# Nanobody substitutions against Chloroflexota MutT

The target is DNA mismatch repair protein MutT from Chloroflexota.

Target sequence: MQNVKVNQLREKENALRPLVGVGVIFIRNGSIFLAKRAGSHGDSTWGSAGGHLEFGESLEDCARREAKEELGVDVGEMTFLCLSNVVDYGVHYVDIEFLGDIGDQTPSVIEENTVTEIGWFPLDDLPETLFTPVRSAVASLRTGSIYYNAMV

Starting nanobody, numbered sequentially along the chain: QLQLVESGGGLVQAGGSLRLSCTASGFTLNMGWFRQGPGKEREFVASITKVNGKTYYADSVKGRFTISRDNAKNTLYLQMNSLKSEDTAVYYCAATDGMRLTDLNDVEYWGKGTRVTVSS

Structure prediction before any mutation:
Amino acid sequence: MQNVKVNQLREKENALRPLVGVGVIFIRNGSIFLAKRAGSHGDSTWGSAGGHLEFGESLEDCARREAKEELGVDVGEMTFLCLSNVVDYGVHYVDIEFLGDIGDQTPSVIEENTVTEIGWFPLDDLPETLFTPVRSAVASLRTGSIYYNAMV
Amino acid sequence: QLQLVESGGGLVQAGGSLRLSCTASGFTLNMGWFRQGPGKEREFVASITKVNGKTYYADSVKGRFTISRDNAKNTLYLQMNSLKSEDTAVYYCAATDGMRLTDLNDVEYWGKGTRVTVSS
Repeated sequence: MQNVKVNQLREKENALRPLVGVGVIFIRNGSIFLAKRAGSHGDSTWGSAGGHLEFGESLEDCARREAKEELGVDVGEMTFLCLSNVVDYGVHYVDIEFLGDIGDQTPSVIEENTVTEIGWFPLDDLPETLFTPVRSAVASLRTGSIYYNAMV
Repeated sequence: QLQLVESGGGLVQAGGSLRLSCTASGFTLNMGWFRQGPGKEREFVASITKVNGKTYYADSVKGRFTISRDNAKNTLYLQMNSLKSEDTAVYYCAATDGMRLTDLNDVEYWGKGTRVTVSS
């Protein structure tokens, strides 16, 4: 019984350890690319292309892999935009957002279970419900701040 | 459409200073200045990124010109010091949402230009 309690506490601590997320922002003609999330935390909020950092990959490789998997685009040059410490919906993660270049490529919905809708939104006319890391990224584009502590 | 409105051009004596401004009507990632002198092709002068404020200068203006921007006001500045007769040109504000603004082919939006004349 004592070993079961210790194992349960260790599993709870592991479940509460922060994850690392990586997103990539695309800007075109004064608009930001957004994807409506589905099937995970932040459901029905508008986010960026991105996902969890896998063991052994660079942050840039994660951003490129996720954009290709979700949207079918090849990300070229990237520039670091901001980091957010995010505590929301019972999940804690550190999120890194890049500004990325896709040239004139056209994103499309590849993973329909995780993204239900995509679009380009003027930065002065954004959807009301932004995914928290993307809210930080938009603020970073406006203010130049590179660190956000988004604890809800 | 993004609109770029320049101001601050005029007549100045060699060795003098002038400050150009450009206000953008909306968001843009990269802003800069190009110029076209009499009988010459339009050439890059300077640019600055929005995200990390990195600056680029043509060799002919390094150390004399300083580019800056006020992101809250969507306004780009060019401080021009130690002006020479060779700096006489129409100065054009330029912008792009691409990752780089250092060549004519990078430009997505142009202003109408403001004339700078440097007298000897």

All structures here are predicted, and every verdict on binding is computed from them rather than measured.

## Mutant 1

Q: How does V51Y, in the binder's CDR2 loop, compare with the starting design?

A: It ranks worse, so the start remains the incumbent. Valine rests against target strand residue L81. Tyrosine also reaches target T79, L99 and L141, and binder M99 gains contact with T79. The loss despite this wider reach suggests that the ring is too bulky for the site.

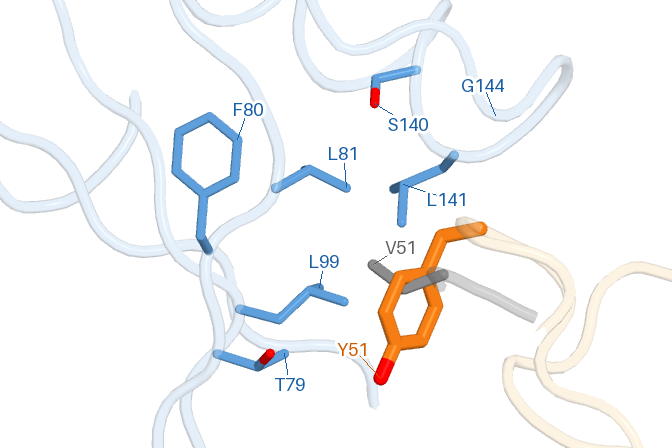
V51Y near target T79, L81, L99 and L141, with the old side chain gray, the new one orange and target residues blue. Each close-up shows one of several predicted models, with close polar atoms joined by dashes; the text counts only contacts that most of the models share.

## Mutant 2

Q: What does N52R do at the neighbouring binder position?

A: It is predicted to be helpful and gives a new incumbent. Asparagine only grazes target T79, whereas arginine lies against target F80 and hydrogen-bonds to its backbone. The longer side chain probably brings a donor within reach of that strand.

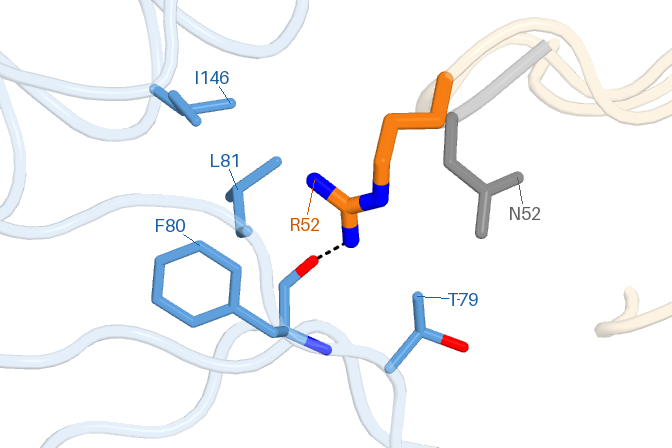
N52R beside target T79, F80, L81 and I146.

## Mutant 3

Q: What follows from R52K, which keeps the positive charge?

A: The mutant is a far poorer predicted binder, and R52 stays. Arginine engages target F80, but the lysine variant cannot be placed reliably on the target. Charge alone seems insufficient, and arginine's broad, flat hydrogen-bonding group may be what matters.

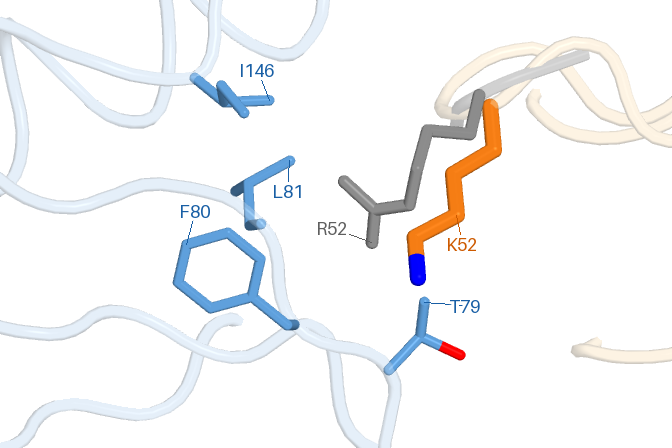
R52K beside target T79, F80, L81 and I146.

## Mutant 4

Q: How do M99F and D103S, both in the binder's CDR3 loop, fare together?

A: They come out ahead in the prediction, and both are carried forward. Methionine lies across target strand residues E77, M78, L99 and D101. Phenylalanine keeps these contacts and adds target G100, while binder position 103 has no stable contact before or after. A flat ring may cover the strands better, but the pairing leaves the credit undivided.

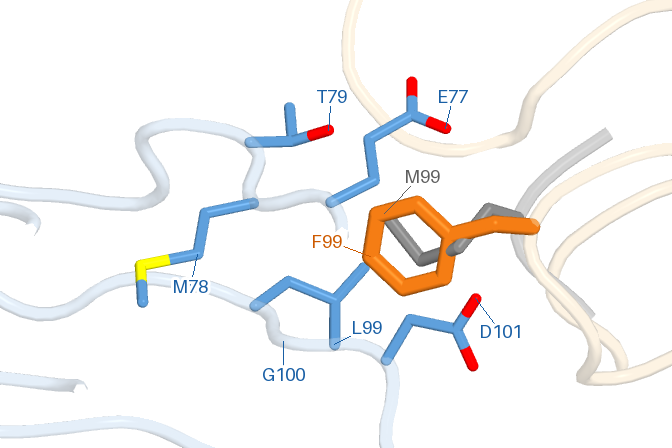
M99F against target E77, M78, L99, G100 and D101.

## Mutant 5

Q: What happens when the binder takes R52G and F99L?

A: The modelled interaction gets much weaker, and neither is kept. Glycine gives up the packing and hydrogen bond at target F80 and merely brushes target G144. Leucine retains target E77, M78 and D101 but loses L99 and G100. Elsewhere, binder D97 loses its bond to the backbone of target N29, while binder K50 gains contact with target L141. Either smaller side chain could be responsible.

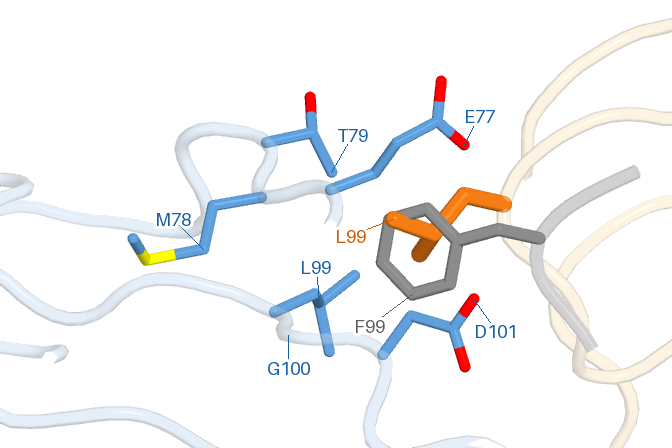
F99L against target E77, M78, L99, G100 and D101.

## Mutant 6

Q: Where does the binder rank with F27D, in CDR1, plus F99V?

A: It ranks far worse and is set aside. In the incumbent, F27 sits on target I27, L123 and L141, and F99 spans the strands around target M78 and L99. The mutant has no dependable predicted placement. A charge facing a hydrophobic patch and a shortened side chain at 99 are both plausible causes.

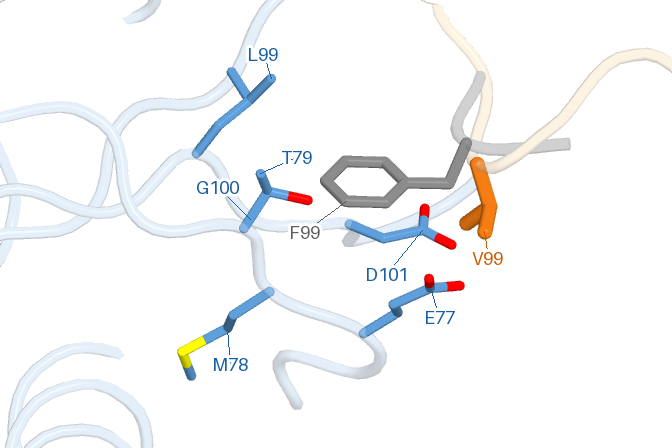
F99V overlaid on the incumbent's pose, near target E77, M78, L99 and D101.

## Mutant 7

Q: What is the effect of F27L alone?

A: It is predicted to be very harmful, so the binder keeps F27. Phenylalanine touches target I27, L123 and L141, whereas with leucine the model finds no convincing arrangement of the complex. Hydrophobicity is apparently not enough without the ring's size and shape.

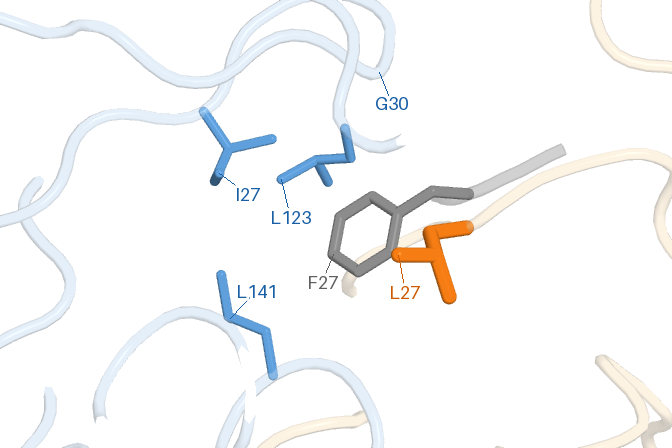
F27L among target I27, G30, L123 and L141.

## Mutant 8

Q: How does the binder respond to F27Y, which adds a hydroxyl to the ring?

A: It comes out far behind in the prediction, and the incumbent stands. Tyrosine still meets target L123 and L141 but no longer target I27. The polar hydroxyl may be hard to accommodate on this greasy patch.

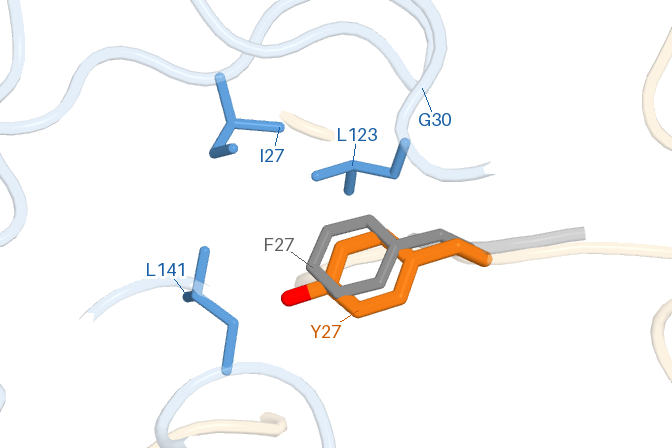
F27Y among target I27, G30, L123 and L141.

## Mutant 9

Q: What comes of combining F27R with Y109K, at the end of the binder's CDR3?

A: The result is a far poorer predicted binder, which is dropped. The incumbent has F27 on the hydrophobic patch and Y109 hydrogen-bonded to target loop residue N29. The mutant's position is too uncertain to assign contacts. Losing F27 could be enough to explain this, though the share of Y109K is unknown.

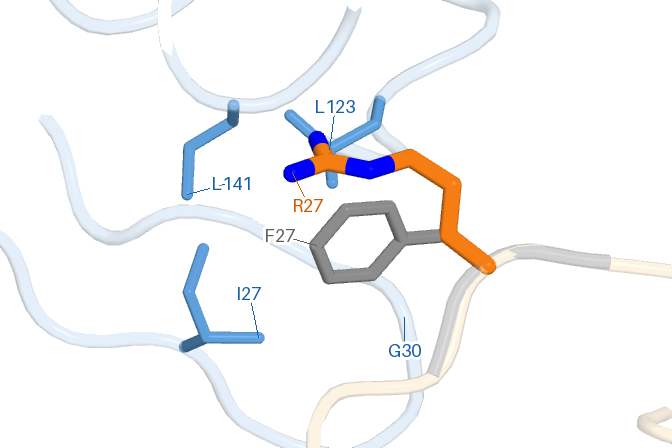
F27R overlaid on the incumbent's pose, near target I27, L123 and L141.

## Mutant 10

Q: Does K50R, in the binder's CDR2, change the prediction?

A: The modelled interaction gets stronger, and this mutant becomes the incumbent. Lysine scarcely reaches target helix residue L141, while arginine hydrogen-bonds to its backbone. With the charge unchanged, the gain probably comes from reach and bonding geometry.

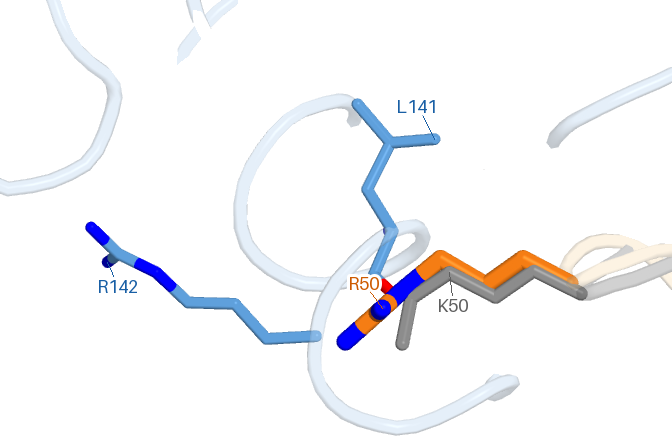
K50R beside target L141 and R142.

## Mutant 11

Q: How does T28V, in the binder's CDR1, compare?

A: It ranks better and is carried forward. Neither threonine nor valine touches the target consistently, so the contacts do not explain the gain.

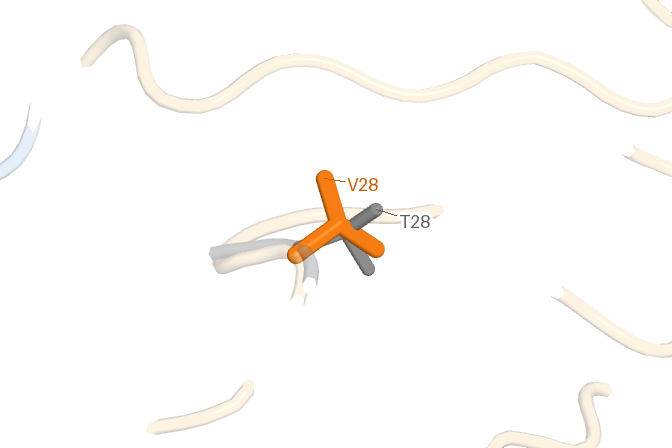
T28V, with no target residue close enough to be drawn.

## Mutant 12

Q: What does the extra carbon of V51I do for the binder?

A: It is predicted to be harmless but no advance, so V51 stays. Valine now touches target T79 and L81, and isoleucine adds target L141. The site seems to have room for a slightly larger branched side chain, though it suits tyrosine less well.

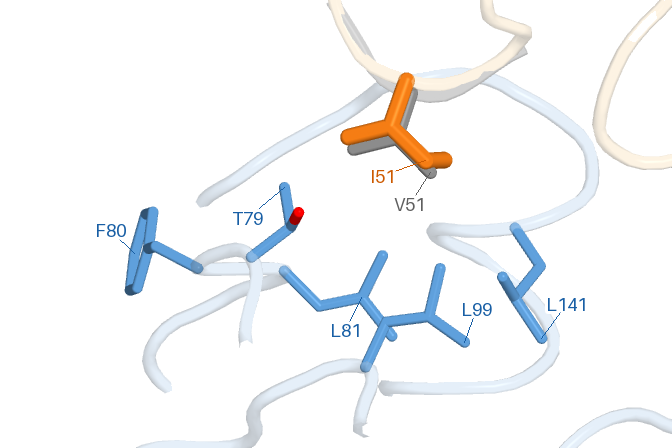
V51I near target T79, L81 and L141.

## Mutant 13

Q: How does the binder fare with Y109D?

A: It ranks about the same, and the incumbent keeps Y109. Tyrosine's hydrogen bond to target N29 disappears, and aspartate makes no lasting contact in its place. That bond appears to contribute little, perhaps because water can replace it.

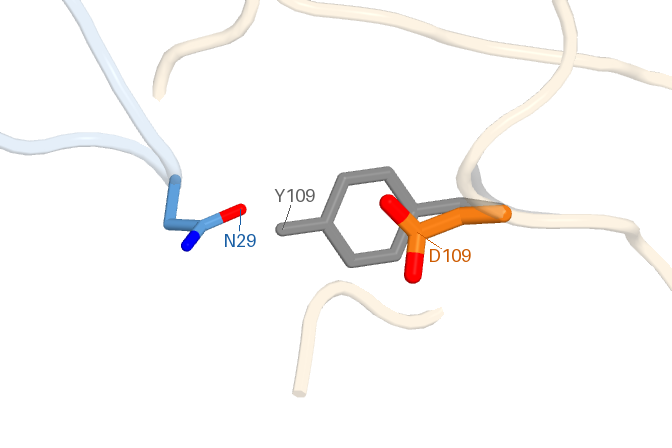
Y109D beside target N29.

## Mutant 14

Q: What follows from F99N on its own?

A: The modelled interaction gets weaker, so the binder retains F99. Asparagine hydrogen-bonds to target E77 and still touches target D101, but loses the ring's contacts with target M78, L99 and G100. A polar bond apparently cannot make up for broad coverage of these strands.

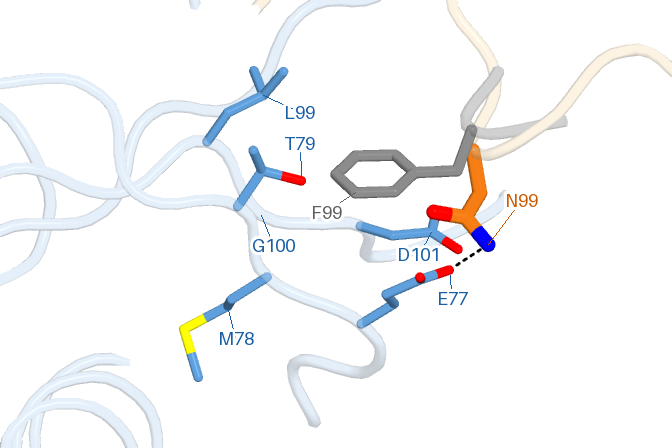
F99N against target E77, M78, L99, G100 and D101.

## Mutant 15

Q: Where do F27Y and R50Q together leave the binder?

A: It comes out far behind in the prediction, and both are discarded. Glutamine preserves arginine's hydrogen bond to the backbone of target L141. Tyrosine keeps phenylalanine's contacts with target L123 and L141 and adds its own bond to that backbone. These contacts do not account for the drop. F27Y is the likelier cause, given its effect alone in mutant 8, but R50Q is not tested separately.

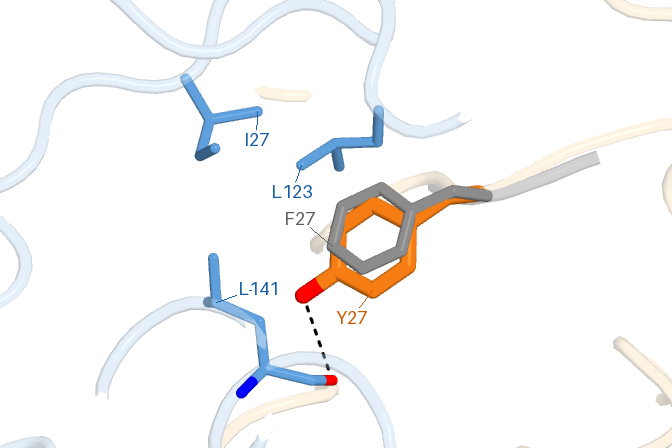
F27Y among target I27, L123 and L141.

## Mutant 16

Q: What do F27I and L29H do together in the binder's CDR1?

A: The pair is predicted to be very harmful, and the incumbent holds. Binder F27 lies on target L123 and L141, and binder L29 on target I27 and L99, but the mutant yields no trustworthy binding geometry. Removing the phenyl ring and bringing a polar histidine to a hydrophobic surface could each contribute.

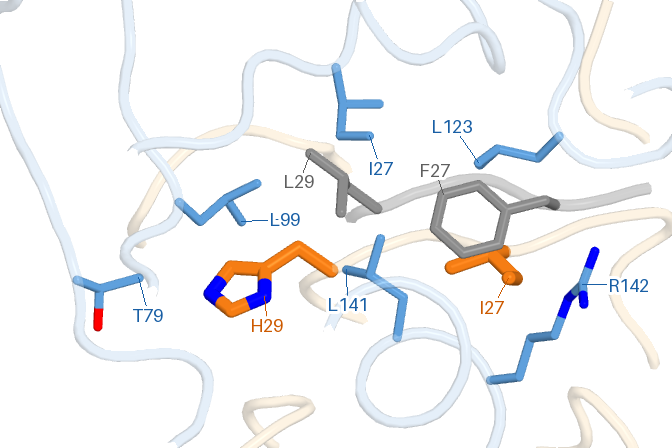
L29H and F27I near target I27, L99, L123 and L141.

## Mutant 17

Q: What is the effect of G98R in the binder's CDR3?

A: It comes out about level in the prediction and is not adopted. Glycine has no regular partner, whereas arginine forms a salt bridge with target D104. Meanwhile binder R52 loses its bond to the backbone of target F80, so gain and loss may cancel.

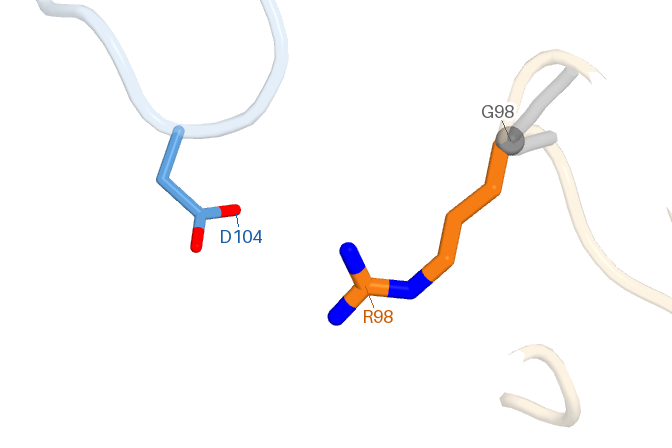
G98R beside target D104.

## Mutant 18

Q: How does the binder rank with R52W?

A: It ranks about the same, and R52 remains. Like arginine, tryptophan hydrogen-bonds to the backbone of target F80, and it also leans on target F80 and I146. Since both do better than asparagine or lysine, the position seems to favor a large, flat donor, charged or not.

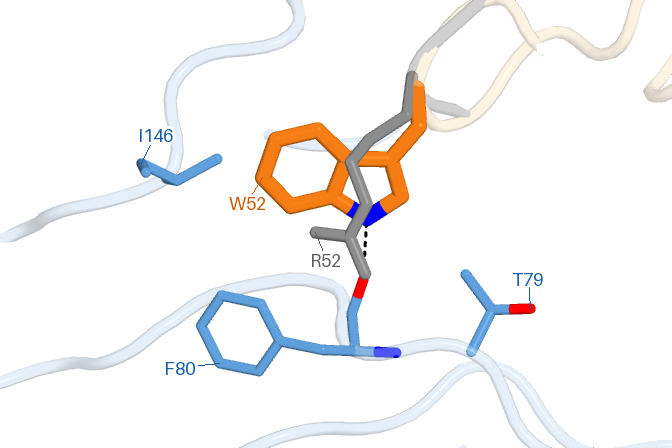
R52W beside target T79, F80 and I146.

## The best design

The last incumbent carries T28V, K50R, N52R, M99F and D103S. It is a far better predicted binder than the start, and its interface is modelled with confidence.

Final sequence: QLQLVESGGGLVQAGGSLRLSCTASGFVLNMGWFRQGPGKEREFVASITRVRGKTYYADSVKGRFTISRDNAKNTLYLQMNSLKSEDTAVYYCAATDGFRLTSLNDVEYWGKGTRVTVSS

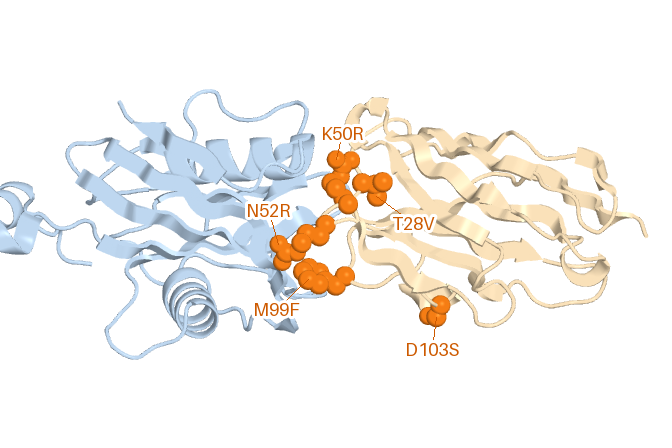
The final complex, with the target pale blue, the binder pale orange and side chains that differ from the start as orange spheres.

## What this target wants from a binder

The predictions favor phenylalanine at binder position 27, against target L123 and L141, and at binder position 99, across the strands bearing target E77, M78 and L99 to D101. Position 27 looks especially strict, since even leucine or tyrosine ranks far worse.

In CDR2, they favor hydrogen bonds to the target's backbone, from arginine at 50 to target L141 and from arginine or tryptophan at 52 to target F80. Between these, valine or isoleucine at 51 suits target T79 and L81. Valine at binder position 28 is also preferred, for reasons the contacts do not reveal.

The modelled interface also includes binder L29 on target I27 and L99, binder D97 bonded to the backbone of target N29 and G30, and a salt bridge from binder R100 to target E77. None of these is changed alone, so their importance is untested.

The predictions argue against replacing binder F27, and against tyrosine at 51, lysine at 52 or asparagine at 99. They also suggest that shape matters more here than simply adding contacts: a new salt bridge from binder position 98 brings no net gain, and the hydrogen bond from 109 appears dispensable.